The surface that the binder covers on this target, a bacterial protein of the MoaD/ThiS family, is a helical stretch together with nearby loops and part of a strand. The binder is a nanobody, which reaches it with three loops, CDR1, CDR2 and CDR3.

Target sequence: MAVVEFLGDLRKAAGRSTLDLEAGSVSGLLAALGNAISVQFASLLFNDGALQPDVEVLVNGRNIEFLQGLETDLGPTDRVTIFYSGVRGFPGG

Starting nanobody: QVQLAETGGGLVQPGGARTLSCAASESDISTFIVGWYRQAPGKPRELVAEISSLGGTNYGDSLKGRFTISRDNAANTVNLQMNNLAPEDTALYYCNAKGYTEVPLESYWGQGTQVTVSS

Co-folded model of the target and the binder:
């Protein structure tokens, strides 16, 4: 079971700060999140198999853009952090 | 391919109760969002209840409290308990399973089971 942590407005949208899920890859994890929470929540994270441009995904503190992206493998002790990369609403905030 | 079979329909008296069951074959639906929908003649299909892979539930307006959705992942089934049935609950009830499998959302429907509430 990987541990997923949501920060900021994504925590509010998910209705929770963390969730344990079984997934072998980041893409599988994102699909499992949609099934676990809602299709509407999934649409905040990805569209047609692609990550939304303002969503950041870290695996054990490293952004997946420096790993294998959505194909990054996950194991049962991995921690995945999901958040928006910038300020939503107000500059600086 | 997911194949869904609904059971438990039939004739019931007003005030009565009934449990509908949706069983899946060919695929495990434990990771899917599973729901019950209903359609009465001449009316649009409407959500009755749905349950997420982790057990979160959502009910159609005014149905919560009378209807309860639950899932039994060991049996690969999702059940709808219906209580205090009234003639307006007469409809064809459908099971739907939907979810992501690392590709676009997939959605599967059963054939439906008729519930008829008579006087």
């Amino acid at each position: 079971m990987a541990v997923v942590e949501f920060l900021g407005d994504l925590r509010k949208a998910a209705g929770r700060s963390t969730l344990d899920l079984e997934a072998g890859s980041v893409s599988g994890l994102l699909a499992a999140l949609g099934n676990a929470i809602s299709v509407q929540f999934a649409s905040l994270l990805f569209n047609d198999g692609a990550l939304q441009p303002d969503v950041e995904v870290l695996v054990n503190g490293r952004n997946i853009e420096f790993l294998q992206g959505l194909e990054t493998d996950l194991g049962p002790t991995d921690r995945v952090t999901i958040f928006y990369s910038g300020v939503r609403g107000f500059p600086g905030g | 391919q997911v194949q869904l079979a609904e059971t438990g329909g039939g004739l019931v008296q007003p005030g009565g109760a009934r449990t509908l069951s949706c069983a899946a074959s060919e695929s495990d639906i434990s990771t899917f969002i599973v729901g019950w929908y209903r359609q009465a003649p001449g009316k649009p299909r409407e959500l009755v209840a749905e349950i997420s892979s982790l057990g979160g539930t959502n009910y159609g307006d005014s149905l919560k409290g009378r209807f309860t959705i639950s899932r039994d992942n060991a049996a690969n089934t999702v059940n709808l308990q219906m209580n205090n049935l009234a003639p307006e609950d007469t409809a064809l009830y459908y099971c739907n399973a939907k979810g992501y499998t690392e590709v676009p959302l997939e959605s599967y429907w059963g054939q439906g089971t008729q519930v008829t509430v008579s006087s």

Residues are numbered sequentially along each chain, with no antibody numbering scheme. All structures and binding outcomes here are computed predictions, with no measured affinity behind them. Each step edits the nanobody and is compared with the baseline, the best design so far.

What happens when two glycines, in CDR2 and CDR3, become leucines through p.Gly56Leu/p.Gly99Leu? The pair is predicted to be helpful and becomes the baseline. Gly56 has no lasting contact, whereas Leu56 rests against target Ile37, a natural hydrophobic partner. Position 99 only grazes target Asn35 either way. Elsewhere, binder Tyr100 settles against Asn35, while binder Thr31 loses its backbone hydrogen bond to that residue and some other packing is lost. The Ile37 contact is a plausible source of the gain, but neither edit is tested alone.

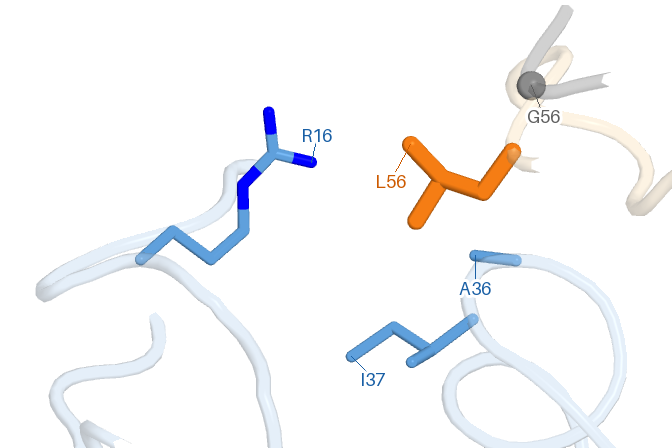
The p.Gly56Leu edit near target Arg16, Ala36 and Ile37, with the old residue gray, the new one orange and the target's residues blue. These views use one predicted model apiece and draw its polar contacts as dashes; a bond that most other predictions lack is treated as absent in the text.

Can CDR2 take neighbouring arginines, as in p.Ser53Arg/p.Leu54Arg? This is expected to hurt badly, and the variant has no reliable docked position. In the baseline, Ser53 hydrogen-bonds to the backbone of target Asn35, and Leu54 lies against target Leu19 and Ala36. Long, charged side chains probably suit this close, partly nonpolar fit poorly, though their separate effects are unknown.

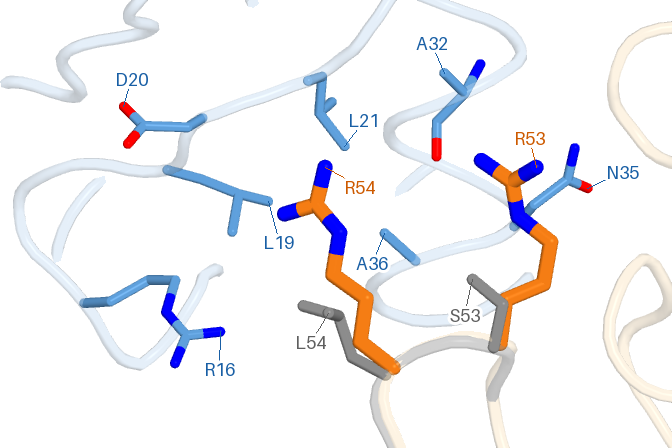
The p.Ser53Arg/p.Leu54Arg variant laid onto the baseline pose, near target Arg16, Leu19, Asn35 and Ala36.

How does arginine fare in CDR3, with p.Tyr100Arg? It is predicted to be very harmful, leaving no trustworthy model of the complex. Tyr100 spreads over target Ala31, Gly34, Asn35, Val39, Ala42 and Phe46, and its backbone hydrogen-bonds to Asn35. This largely nonpolar patch offers no acidic partner, so burying a positive charge there is likely to be costly.

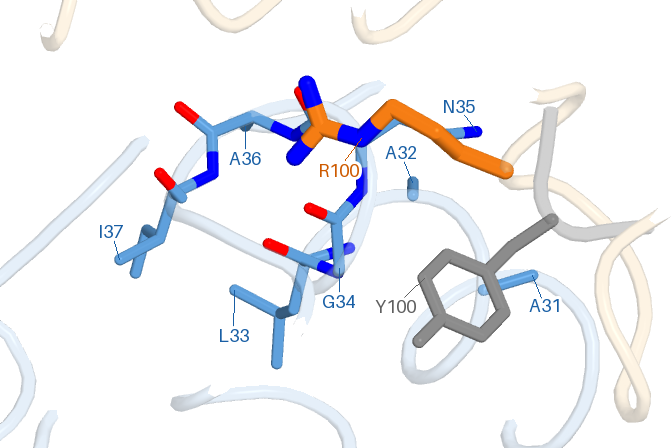
The p.Tyr100Arg variant laid onto the baseline pose, beside target residues Ala31 through Ile37.

What does an aromatic ring do in CDR2, through p.Ser53Phe? The edit is expected to hurt a great deal. Phe53 keeps the backbone-to-backbone hydrogen bond with target Asn35 and adds packing on target Ala36, but it lacks the hydroxyl with which serine also bonds to the Asn35 backbone. The site appears to value a small polar group above extra hydrophobic surface.

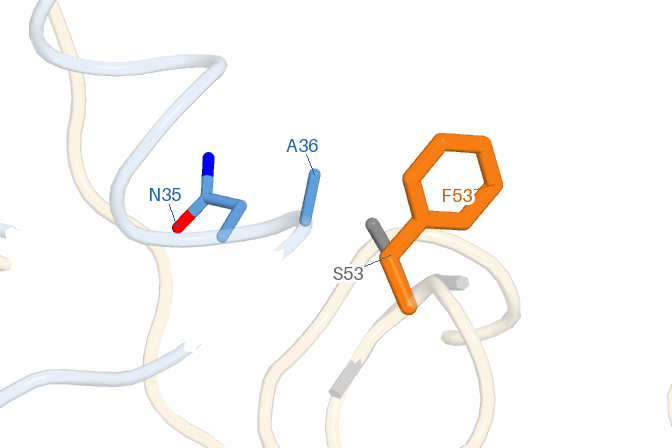
The p.Ser53Phe edit beside target Asn35 and Ala36.

And if a ring gives way to an aliphatic side chain, in p.Tyr100Leu? This is predicted to be harmless, with no real gain, so the baseline keeps tyrosine. Leu100 still covers target Ala31, Gly34 and Val39 and retains the backbone hydrogen bond to Asn35, although it no longer packs against Asn35, Ala42 or Phe46. Set beside the arginine result, this suggests that nonpolar cover matters more than the ring itself.

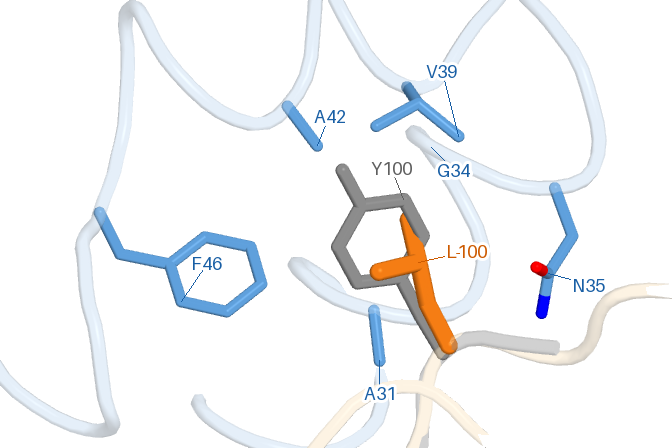
The p.Tyr100Leu edit among target Ala31, Gly34, Asn35, Val39, Ala42 and Phe46.

What follows from replacing a threonine in each of CDR1 and CDR3, with p.Thr31Ile/p.Thr101Asp? The combination is expected to hurt severely, and no dependable binding arrangement emerges. In the baseline, binder Thr31 just brushes target Asn35, and Thr101 just brushes target Ala31. Such light contacts do not explain so large a loss. An acidic group close to the helix could be unfavorable, but the isoleucine may also contribute.

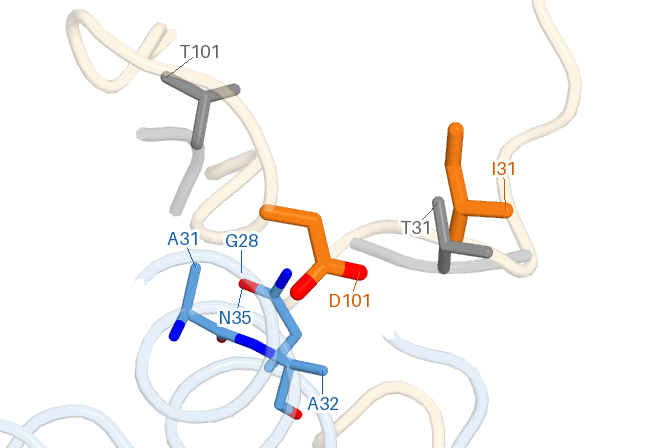
The p.Thr31Ile/p.Thr101Asp variant laid onto the baseline pose, near target Gly28, Ala31, Ala32 and Asn35.

Does exchanging a CDR3 proline matter, as in p.Pro104Leu? It is predicted to be helpful, and Leu104 joins the baseline. The proline skims target Asp48, while the leucine skims both Asp48 and Gly49. Binder Glu102 meanwhile loses a hydrogen bond to target Ser25 and its packing on target Gly28. These contacts hardly account for the gain; freeing the backbone from proline's ring may let the loop sit more comfortably.

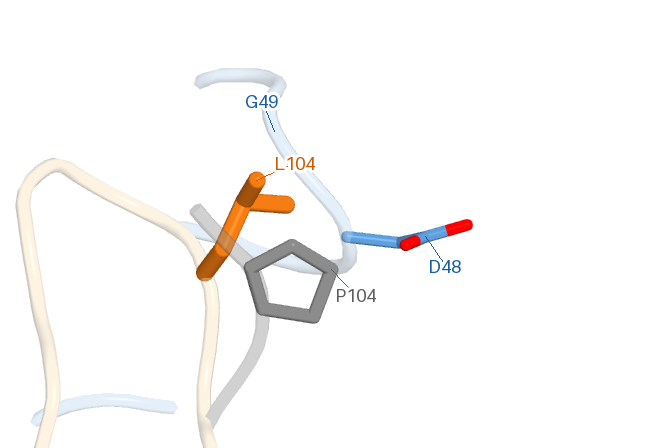
The p.Pro104Leu edit next to target Asp48 and Gly49.

What comes of shortening a nearby acidic side chain with p.Glu102Ser? This is expected to help, and it is carried forward. Glu102 packs against target Ser27 and hydrogen-bonds to it and to the backbone of Gly28, whereas Ser102 only lightly meets target Ser27 and Ala31. Binder Leu105, however, regains packing on target Val39. Perhaps the glutamate's hydrogen bonds do not repay the cost of drawing its charge out of water.

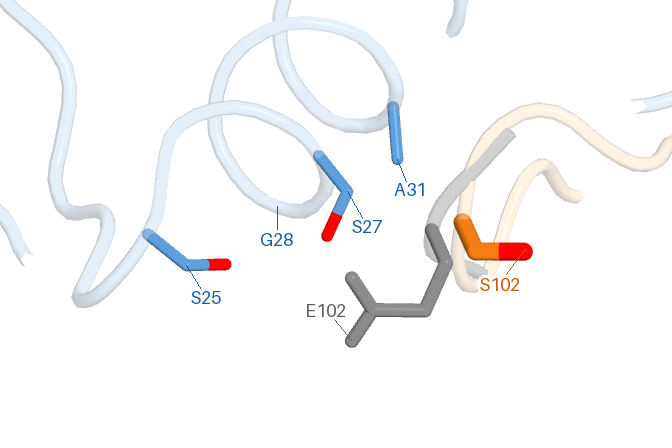
The p.Glu102Ser edit near target Ser25, Ser27, Gly28 and Ala31.

How do opposite charges behave side by side in CDR3, with p.Leu99Asp/p.Tyr100Arg? The prediction is that they are very harmful, with no convincing placement on the target. Leu99 has only a glancing contact with target Asn35 to lose, but Tyr100 has its whole nonpolar patch. Arg100 alone is already strongly unfavorable on an earlier baseline, so it may suffice to explain this result, and the aspartate does not rescue it.

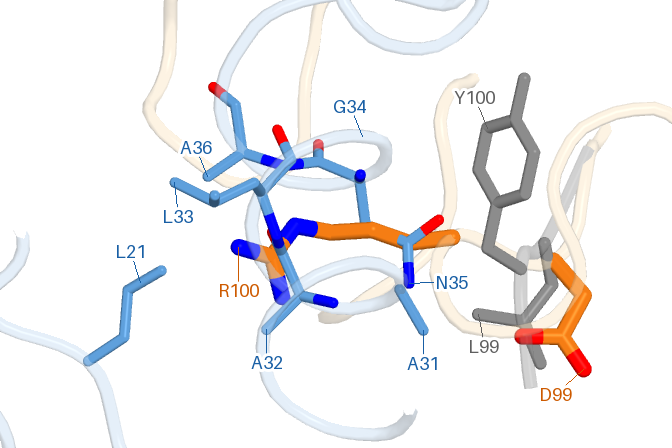
The p.Leu99Asp/p.Tyr100Arg variant laid onto the baseline pose, near target Leu21 and residues Ala31 through Ala36.

What about one polar residue for another in CDR1, through p.Thr31Asn? The swap is predicted to be harmless, and the baseline stays as it is. Threonine and asparagine both make only faint contact with target Asn35, which fits a position at the margin of the interface.

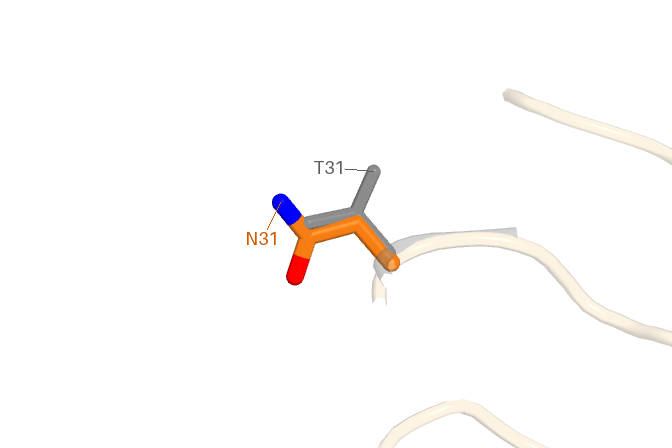
The p.Thr31Asn edit, with no target residue near enough to be drawn.

What is the effect of adding a charge in CDR2 and a nonpolar group in CDR3, with p.Leu56Glu/p.Ser102Leu? Together they are expected to hurt. Glu56 trades the packing on target Ile37 for a salt bridge with target Arg16, and Leu102 goes beyond serine's light touch to lie against target Ser27, Leu30, Ala31 and Phe46. Although binder Ser53 gains packing on target Asn35, binder Ile33, Ser52 and Tyr100 lose theirs on target Ser38, Ile37 and Asn35, respectively. The new contacts may come at the expense of the fit along the helix, but neither edit can be blamed individually.

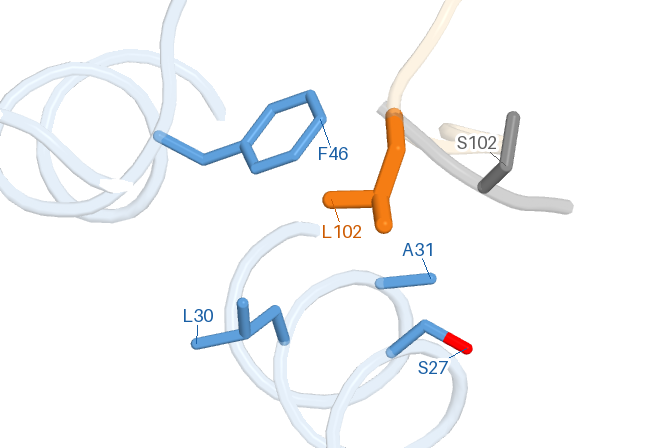
The p.Ser102Leu edit near target Ser27, Leu30, Ala31 and Phe46, with the old binder laid onto the new pose.

Where does p.Ser53Asp/p.Tyr100Leu lead? It is predicted to be highly harmful, and the nanobody docks differently. Asp53 has no stable contact in place of serine's hydrogen bonds to target Asn35, and Leu100 leaves the tyrosine's patch for target Phe83. Since Leu100 alone makes little difference on an earlier baseline, suspicion falls on the aspartate, whose carboxylate cannot donate a hydrogen bond as serine's hydroxyl can.

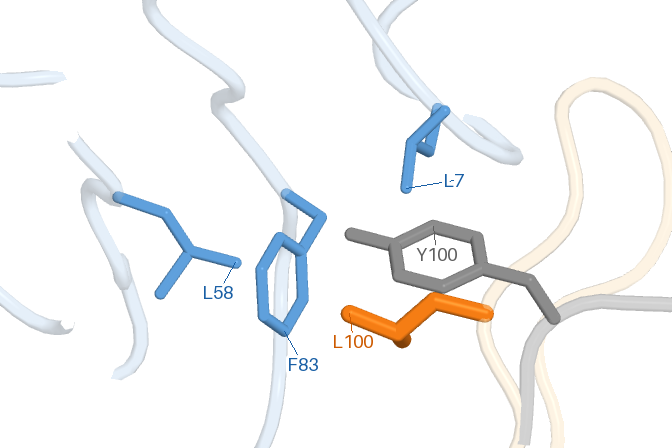
The p.Tyr100Leu edit near target Leu7, Leu58 and Phe83, with the old binder laid onto the new pose.

How does a larger side chain do near the start of CDR3, with p.Leu99Phe? The model expects it to hurt. Phe99 presses against target Asn35, which Leu99 only grazes. Added contact alone does not explain a loss, but the rigid ring may crowd a target residue on which several binder hydrogen bonds converge.

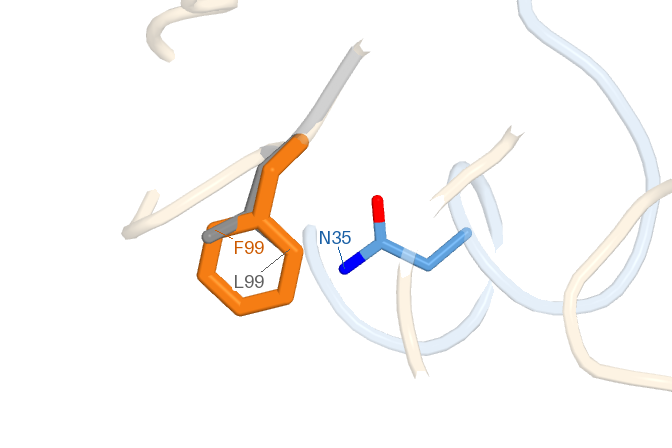
The p.Leu99Phe edit beside target Asn35.

Does trimming a CDR1 side chain with p.Thr31Ala change anything? It is predicted to be harmless and brings no advantage, so threonine stays. The binder's new alanine brushes target Asn35 much as the threonine does. Together with the asparagine variant, this suggests that the threonine hydroxyl is dispensable.

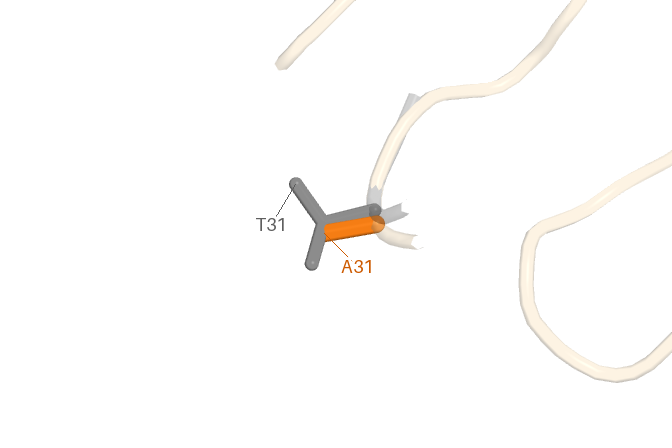
The p.Thr31Ala edit, with no target residue within drawing range.

What happens when two adjacent CDR3 residues grow, in p.Ser102Tyr/p.Val103Met? This is expected to help, and both edits enter the baseline. Position 102 remains in light contact, now with target Ala31 and Gly49 instead of Ser27 and Ala31. Val103 sits against target Leu30, Phe46, Gly49 and Leu70; Met103 keeps these partners, extends to Ser27 and Ala50, and forms a backbone-to-backbone hydrogen bond with Gly49. The long, flexible methionine seems to fill this hydrophobic pocket well, though the gain belongs to the pair.

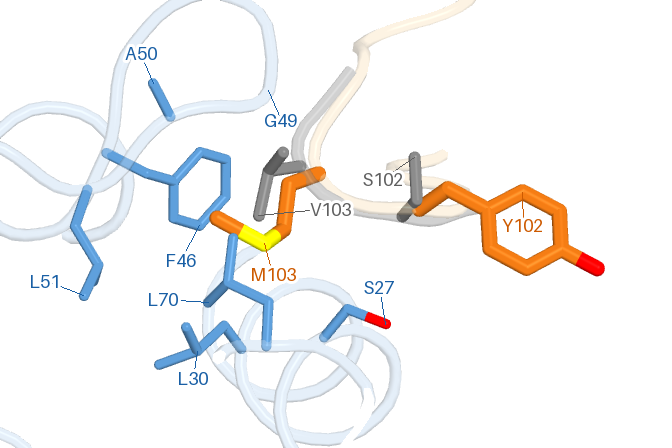
The p.Ser102Tyr/p.Val103Met edits near target Ser27, Leu30, Phe46, Gly49, Ala50 and Leu70.

How does the same loop respond to p.Thr101Met/p.Met103Asp? The pair is predicted to be very harmful. Met101 skims target Ala31 just as threonine does, but Asp103 gives up methionine's pocket and backbone hydrogen bond, keeping only a faint touch on target Gly49. Binder Tyr102 gains packing on target Ser27, while Leu104 and Leu105 lose theirs on target Asp48 and Val39. A short, charged side chain at a hydrophobic pocket is the likelier cause, although it is not tested alone.

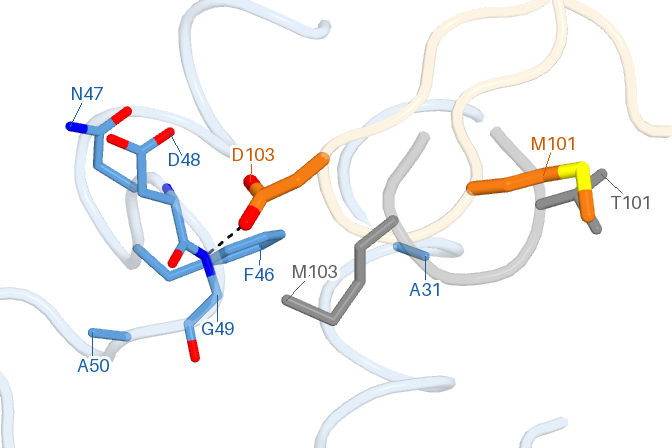
The p.Thr101Met/p.Met103Asp edits near target Ala31, Phe46, Asp48, Gly49 and Ala50, with the old binder laid onto the new pose.

And what of a branched hydrophobic residue there, with p.Met103Ile? It is expected to hurt, so methionine remains. Ile103 still meets target Ser27, Leu30, Phe46 and Gly49 and adds target Ala31, but it misses Ala50 and Leu70 and lacks the backbone hydrogen bond to Gly49. This single edit suggests that the pocket rewards reach and flexibility as well as hydrophobicity.

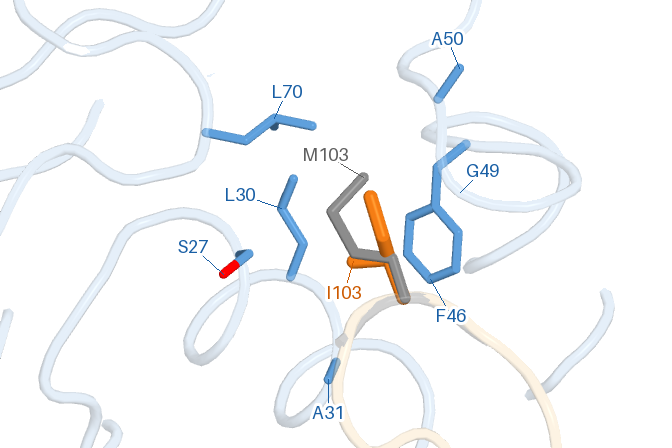
The p.Met103Ile edit among target Ser27, Leu30, Ala31, Phe46, Gly49, Ala50 and Leu70.

The best design overall carries p.Gly56Leu/p.Gly99Leu/p.Glu102Tyr/p.Val103Met/p.Pro104Leu relative to the start. It is predicted to bind far better than the starting nanobody, with a confidently modelled interface.

Final nanobody: QVQLAETGGGLVQPGGARTLSCAASESDISTFIVGWYRQAPGKPRELVAEISSLGLTNYGDSLKGRFTISRDNAANTVNLQMNNLAPEDTALYYCNAKLYTYMLLESYWGQGTQVTVSS

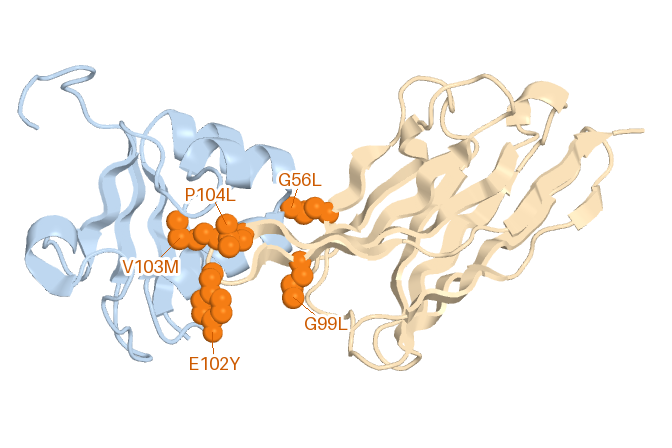
The whole final complex, with the target pale blue, the binder pale orange and the side chains that differ from the start as orange spheres.

For this target, the predictions favor a binder that hydrogen-bonds to the helix at target Asn35 and Ala36 and covers the nonpolar surfaces around it. In CDR2, that means small hydroxyl-bearing residues, Ser52 and especially Ser53, followed by Leu54 against target Leu19 and Ala36 and Leu56 against target Ile37. In CDR3, it means tyrosine or leucine at position 100 over target Ala31, Gly34 and Val39, and a long, flexible methionine at 103 among target Leu30, Phe46 and Leu70. Binder Ile33, Leu104 and Leu105 add supporting contacts, position 31 accepts threonine, asparagine or alanine, and position 102 needs no strong contact of its own.

The predictions argue against arginine at binder position 100, phenylalanine at 53 or 99, and isoleucine in place of Met103. Every variant that introduces a charged side chain also fares worse, even one that gains a salt bridge, although most of them carry a second edit. What this surface appears to favor is uncharged side chains sized to each site, leaving the backbone hydrogen bonds to target Asn35 and Gly49 intact.